Client: The target is a spore coat protein from Desulfosporosinus.

Target sequence: MPVPNQSLTPYELVELHELLSMEVMEMKKLRSSSTTLPEGSQLASYIDDVVKTKEQHIGELKQFISSGVLQ

Starting antibody Fv: VH: QVQLVQSGAEVKKPGASVKVSCKASGYTFTLNKMHWVRQAPGQGLEWMGYILPGPSVTKYNEKFKGKATMTSDTSASTAYMELSSLRSDDTAVYYCAREPVDPPSPLDYWGQGTTVTVSS VL: DIVMTQSPSTLSASVGDRVTITCKASQSIDIILAWYQQKPGKAPKLLISDANILESGVPSRFSGSGSGTEFTLTISSLQPDDFATYFCQQYYSYPRTFGQGTKLEIK

Structure prediction before any mutation:
């Protein structure tokens, strides 16, 4: 659990940027996959929910990286 | 308002070096990758590499390893690219361009370009 | 390296025409493709991200489509300001690569 009142090391910052990149790429792959599914199907709805959860986590990670660099 | 302002045009002889600067404003310089892209006269665009200024992490297109060195000065919000051992085929316009914080993203803001001319 | 191939290399058209530019990737890049516009003596300008997302401030006559290996940029009703060179770029994997460009000229 990240604490914004601590500085990130250069190594930690790189690792968090790589984690962010993985999350964004997975989200984009899910969005692409859902366009091939029948609109309103249970699977399409599930994938939409997973995408929303990933968007929230991406936003939180971006905020954590931003506050951790304020040194 | 995001802005990238590059250093002025350079005329160099073969064998010399040149260091192009790219001063950023309007965003958090340390958190966004800064890319360098070249365009030879009348040619298309070629990706050279990036620097992530906070940790000073770089990634180079293999074609430009040994030719280009990317650095930054976080206190001045400025990225640099140095080209060494210049040859006539290094004549091009060199752009800096920003990638937003959420990679992978395309390049949303570009500097005005720096023309480097290498002639004897 | 992922090779990006644009067609046509040059396109002549009149104001009001609907034009389409194609970009093909040598392997799948999902939707991770951008389109840029470049006018002589100027830096490229980002038009479209992730194949079909229009960037802020870009006129709605521009649109993008495609996934996998084939992508299109469409201008629905060509305006005088649209005569320029257009580049696609993949940012799916490194090195990032651009198409060779399509020059859109006035007929």
């Amino acid at each position: 659990m990240p604490v914004p009142n601590q500085s990130l090391t250069p190594y930690e910052l790189v690792e968090l940027h790589e984690l962010l990149s993985m999350e964004v790429m997975e989200m984009k792959k899910l969005r692409s996959s859902s366009t091939t599914l029948p609109e309103g199907s249970q699977l399409a709805s599930y994938i939409d929910d997973v995408v929303k959860t990933k968007e929230q986590h991406i936003g939180e990670l971006k905020q954590f990286i931003s506050s951790g660099v304020l040194q | 308002q995001v802005q990238l302002v590059q250093s002025g045009a350079e005329v160099k002889k073969p064998g010399a070096s040149v260091k192009v600067s790219c001063k950023a404003s309007g965003y958090t310089f340390t958190l966004n990758k800064m890319h360098w892209v070249r365009q030879a006269p009348g040619q298309g665009l070629e990706w050279m590499g990036y620097i992530l200024p906070g940790p000073s992490v770089t990634k180079y297109n293999e074609k430009f390893k040994g030719k280009a060195t990317m650095t930054s000065d976080t206190s001045a919000s400025t990225a640099y690219m140095e080209l060494s051992s210049l040859r006539s085929d290094d004549t091009a316009v060199y752009y800096c361009a920003r990638e937003p914080v959420d990679p992978p993203s395309p390049l949303d803001y570009w500097g005005q370009g720096t023309t480097v001319t290498v002639s004897s | 390296d992922i090779v990006m191939t644009q067609s046509p290399s040059t396109l002549s058209a009149s104001v009001g025409d609907r034009v389409t530019i194609t970009c093909k990737a040598s392997q799948s890049i999902d939707i991770i493709l951008a389109w840029y516009q470049q006018k002589p003596g100027k830096a490229p300008k980002l038009l479209i991200s992730d194949a079909n997302i229009l960037e802020s401030g870009v006129p709605s006559r521009f649109s993008g489509s495609g996934s996998g290996t084939e992508f299109t940029l469409t201008i629905s009703s060509l305006q005088p300001d649209d005569f320029a060179t257009y580049f696609c770029q993949q940012y799916y994997s490194y090195p990032r690569t651009f198409g060779q460009g399509t020059k859109l000229e006035i007929k």

Consultant: Every structure and outcome here reflects a computed prediction of the interface, and none is a laboratory measurement.

Client: Numbering the binder's heavy chain (HC) and light chain (LC) each sequentially, what does HC P55N do?

Consultant: The starting design has no reliable pose, so this CDR-H2 proline has no assignable contacts. The variant underperforms in silico. It cannot be placed reliably either, which leaves the decline unexplained, and the start remains the incumbent.

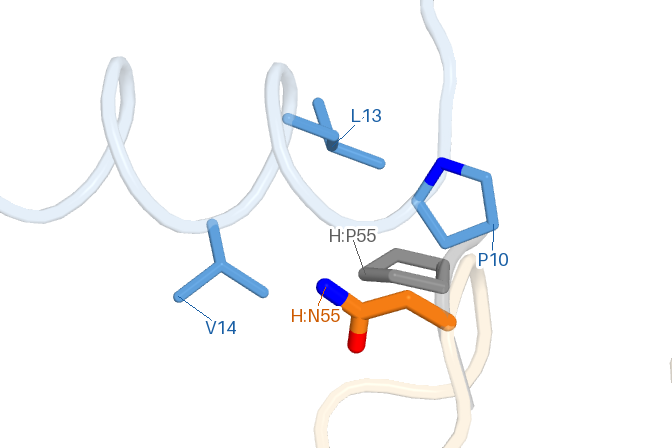
HC P55N is shown with the old side chain gray, the new one orange, and target P10, L13 and V14 blue. The close-ups each come from a single predicted structure, whose polar contacts are dashed; the description keeps to bonds found in a majority of the models.

Client: What about LC Y92I, in CDR-L3?

Consultant: The tyrosine's partners are likewise unknown. This trial comes out about level with the incumbent. Isoleucine rests against target M25, a reasonable hydrophobic pairing, but it brings no clear advantage and is not kept.

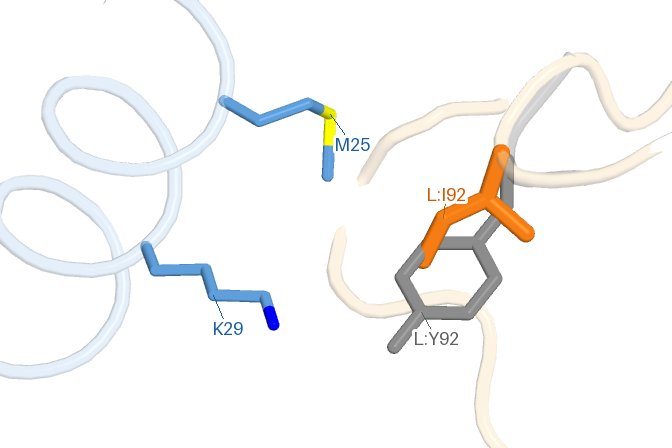
LC Y92I is shown with target M25 and K29.

Client: And LC Y92F?

Consultant: This removes only the hydroxyl from that tyrosine. Again the result is essentially a tie, so tyrosine stays. The pose remains uncertain and reveals little about the hydroxyl's role.

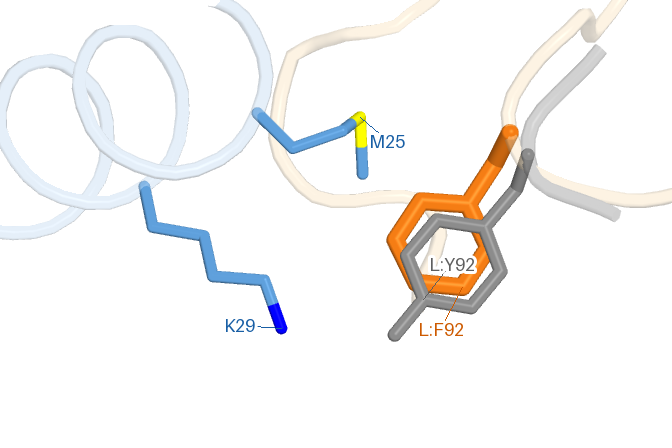
LC Y92F appears beside target M25 and K29.

Client: How does LC D50S fare?

Consultant: It replaces a CDR-L2 aspartate whose contacts are undefined in the start. The substitution underperforms in silico and is dropped. The negative charge may be useful, though there is no dependable pose to show why.

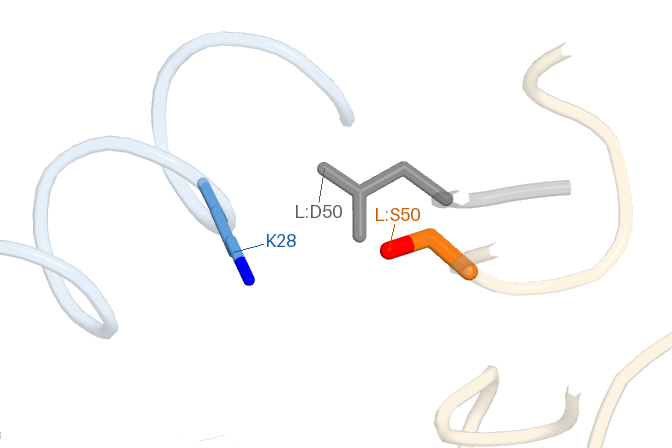
LC D50S is shown with target K28.

Client: What happens with HC L31N/P104V?

Consultant: These positions lie in CDR-H1 and CDR-H3, neither with established contacts. Together the substitutions outperform the start in silico, giving a new incumbent. HC N31 touches target I65 and hydrogen-bonds to its backbone. HC V104 sits against target V24 and M25, while its backbone hydrogen-bonds to target K28. Valine plausibly suits this hydrophobic stretch of helix, but the trial cannot divide the credit.

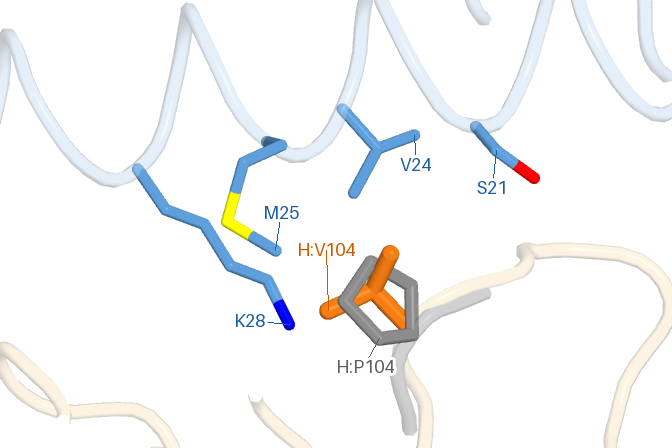
HC P104V is shown with target S21, V24, M25 and K28.

Client: What about HC V101M?

Consultant: In the incumbent, this CDR-H3 valine leans on target K62. Methionine outperforms it by a wide margin in silico and is carried forward. It keeps that contact and adds target I65, probably because a longer, flexible side chain reaches hydrophobic surface that valine cannot.

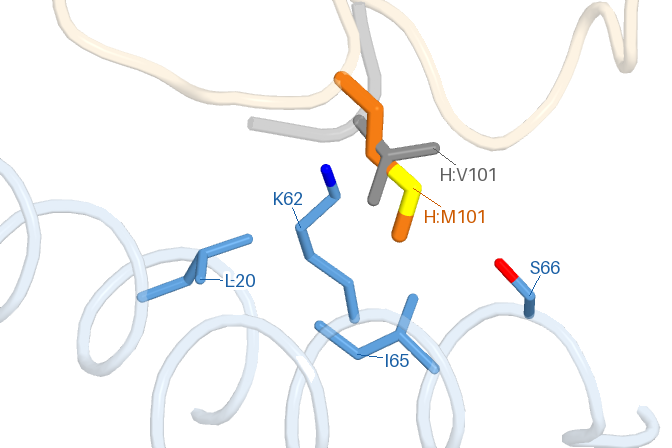
HC V101M appears with target L20, K62, I65 and S66.

Client: And HC N31L, restoring the starting residue?

Consultant: The asparagine now only grazes target H17, I65 and S66. In silico, the reversion underperforms, so asparagine stays. Leucine contacts target S66 and V69, LC D30 gains a salt bridge to target K29, and LC I32 meets target M25, but LC Y92 loses target K29. A polar residue may suit this site better, or the shift across the light chain may cost more than it adds.

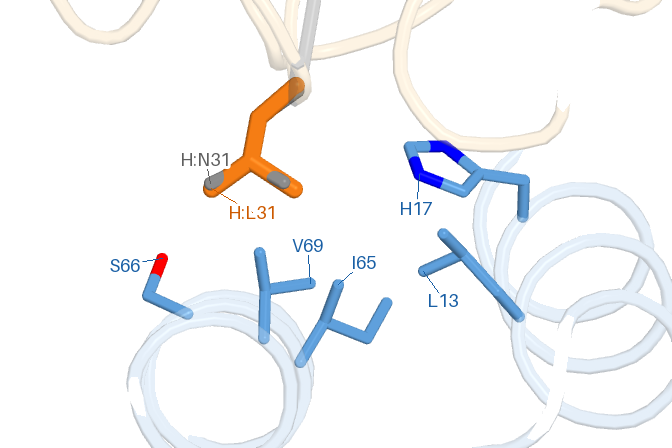
HC N31L is shown with target L13, H17, I65, S66 and V69.

Client: What does LC Y91L do?

Consultant: This CDR-L3 tyrosine makes marginal contact with target K28. Leucine underperforms in silico and is set aside. It just brushes target M25, while HC M101, HC V104 and LC I32 gain contacts with target S66, K28 and M25, respectively. Those gains do not explain the result; perhaps the aromatic ring supports the neighboring loops.

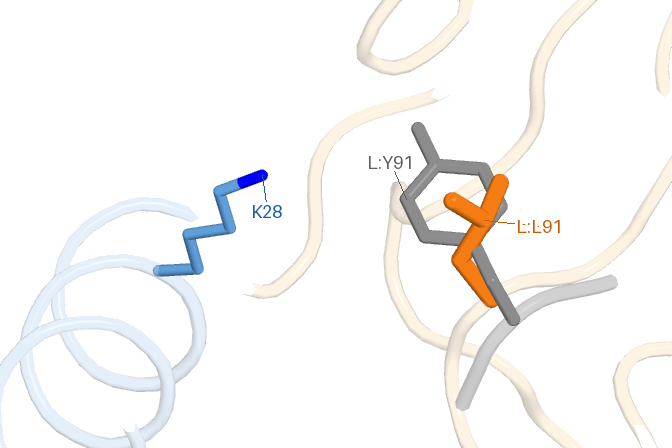
LC Y91L appears beside target K28.

Client: How about LC D30G/D50I?

Consultant: LC D30, in CDR-L1, lightly touches target K29 and S32, while LC D50 lies against target K28 and forms a salt bridge with it. The pair underperforms severely in silico and is rejected. The binder no longer has a reliable pose. Removing two negative charges near two lysines is a likely cause, consistent with LC D50S, although neither substitution can be blamed alone.

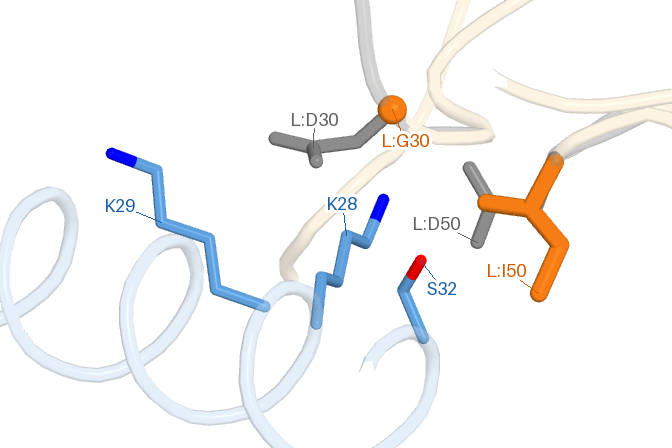
LC D30G/D50I is laid onto the incumbent's pose, with target K28, K29 and S32.

Client: What happens with HC V104L?

Consultant: The valine contacts target V24 and M25, and its backbone bonds to target K28. Leucine greatly underperforms it in silico, so valine stays. The local contacts all survive, yet LC I31 loses target S32 and LC Y92 loses target K29. The larger side chain may nudge the light chain away from the helix.

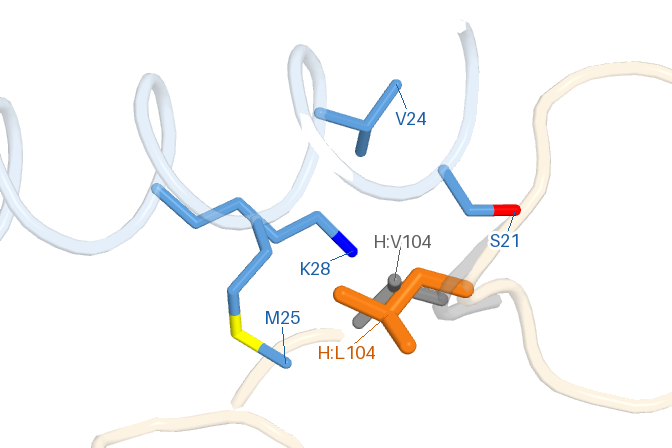
HC V104L is shown with target S21, V24, M25 and K28.

Client: And HC N31H/M101D?

Consultant: HC N31 skims target H17, I65 and S66, and HC M101 rests on target K62 and I65. This trial underperforms heavily in silico, leaving the incumbent in place. The histidine contacts target I65 and hydrogen-bonds to its backbone, the aspartate forms a salt bridge with target K62, and HC V104 gains target S21. However, HC D102 loses both its packing and its salt bridge with target K62, and LC Y92 loses target K29. The adjacent aspartates may compete for one lysine while methionine's hydrophobic contact is sacrificed, but the histidine's share is unknown.

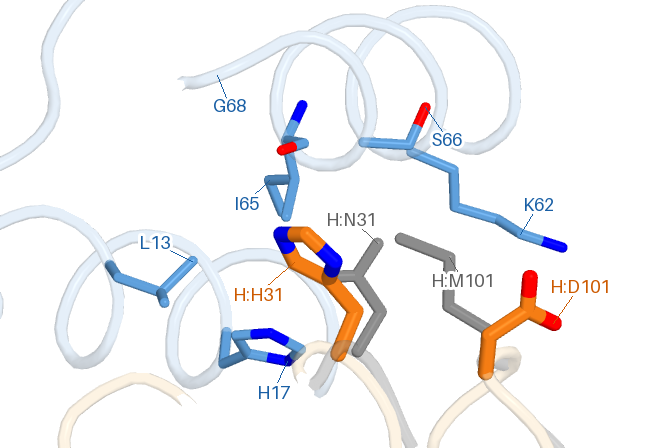
HC N31H/M101D appears with target residues including H17, K62, I65 and S66.

Client: What about HC P103G?

Consultant: This CDR-H3 proline lies across target L20, S21 and V24. Glycine outperforms it in silico and joins the incumbent. Its backbone hydrogen-bonds to target S21, while HC M101 gains target H17, HC V104 gains target S21, and LC I32 gains target M25. HC D102 stops packing against target K62, though their salt bridge remains, and LC I31 loses target S32. Removing the rigid ring probably lets the loop settle more closely against the helix.

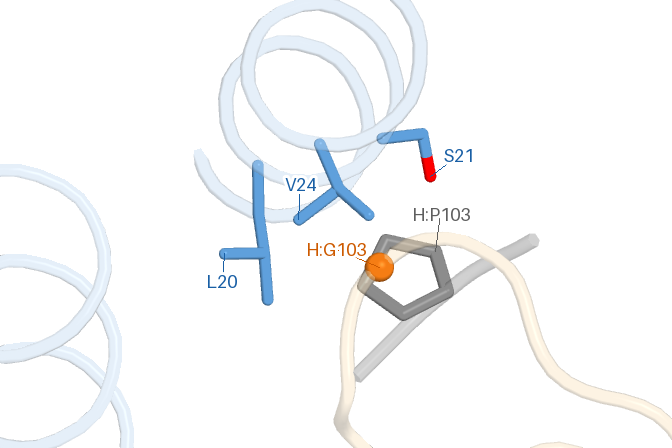
HC P103G is shown with target L20, S21 and V24.

Client: How does HC V57L fare?

Consultant: The valine, in CDR-H2, touches target V14. The variant roughly matches the incumbent and is not adopted. Leucine makes the same contact, suggesting that this site tolerates extra bulk without rewarding it.

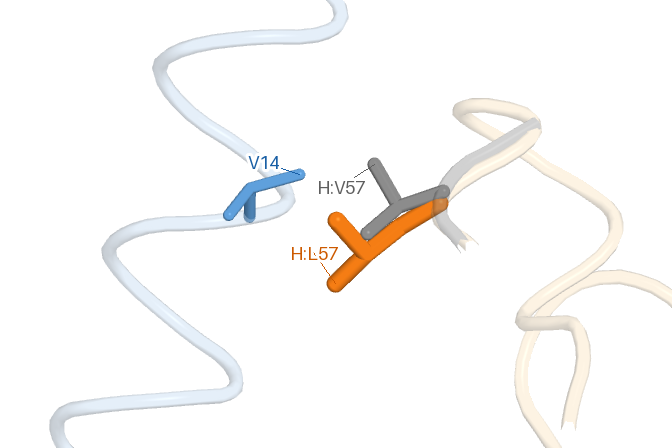
HC V57L appears beside target V14.

Client: What does HC G103L do?

Consultant: The glycine has that backbone hydrogen bond to target S21. By a large margin, leucine underperforms in silico, and glycine is retained. Leucine presses against target L20 and S21, but the hydrogen bond disappears and HC M101 loses target H17. As with proline, a side chain here seems to obstruct the loop's closer fit.

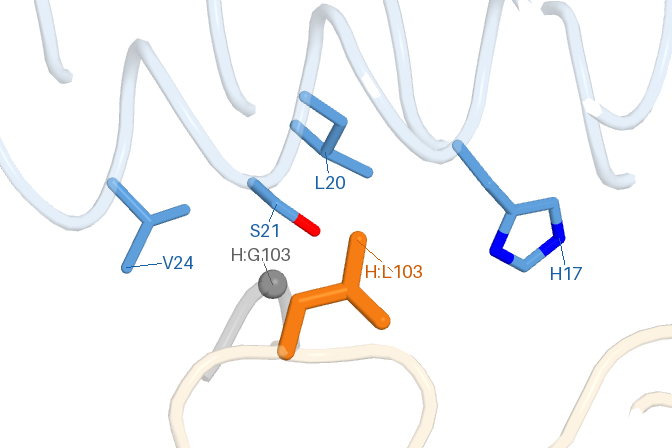
HC G103L is shown with target H17, L20, S21 and V24.

Client: And HC V104A?

Consultant: The valine now covers target S21, V24 and M25, with its backbone bonded to target K28. Alanine underperforms in silico and is not kept. The backbone bond persists, but the packing is gone, as is the bond from HC G103 to target S21. Alanine appears too small to seat the loop, whereas leucine appears too large.

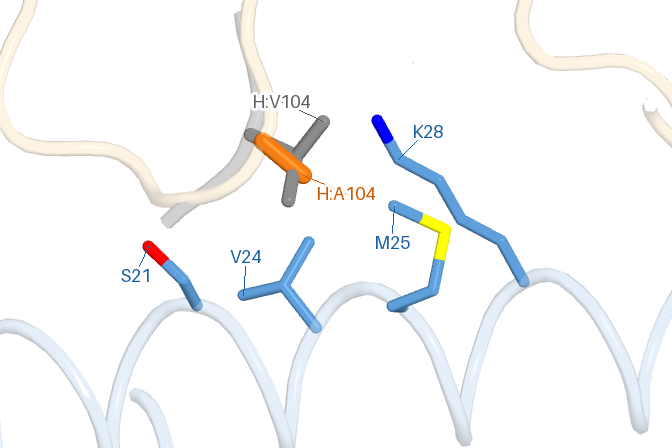
HC V104A appears with target S21, V24, M25 and K28.

Client: Which design ranks best overall?

Consultant: The one carrying HC L31N/V101M/P103G/P104V, with the light chain unchanged. It far outperforms the start in silico and has a confidently predicted interface.

Its sequence: VH: QVQLVQSGAEVKKPGASVKVSCKASGYTFTNNKMHWVRQAPGQGLEWMGYILPGPSVTKYNEKFKGKATMTSDTSASTAYMELSSLRSDDTAVYYCAREPMDGVSPLDYWGQGTTVTVSS VL: DIVMTQSPSTLSASVGDRVTITCKASQSIDIILAWYQQKPGKAPKLLISDANILESGVPSRFSGSGSGTEFTLTISSLQPDDFATYFCQQYYSYPRTFGQGTKLEIK

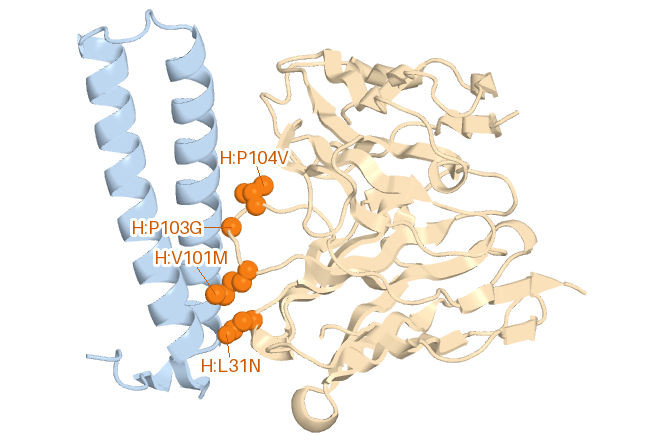
The whole complex shows the target in pale blue and the binder in pale orange, with side chains that differ from the start as orange spheres.

Client: So what does this target want from a binder?

Consultant: The predictions favor a CDR-H3 fitted closely to the target's helices. That means a long hydrophobic methionine at HC 101 against target H17, K62 and I65, and an aspartate at HC 102 paired with target K62. Glycine at HC 103 lets the backbone bond to target S21, and a valine-sized side chain at HC 104 covers target S21, V24 and M25.

Around that loop, they favor an acidic LC D50 facing target K28, with LC I32 and LC Y92 resting on target M25 and the nearby lysines. CDR-H2 adds nonpolar contacts: HC L52 on target H17, HC P55 on target P10, L13 and V14, and valine or leucine at HC 57 on target V14. Asparagine at HC 31 and tyrosine at LC 91 are each preferred to leucine despite their slight contacts.

The predictions argue against bulk at HC 103, enlarging or shrinking HC V104, and removing the charge at LC 50. More tentatively, they disfavor asparagine at HC 55 and a second acid beside HC D102. Judge each substitution across the whole interface, since a contact gained locally can come with a loss in another loop.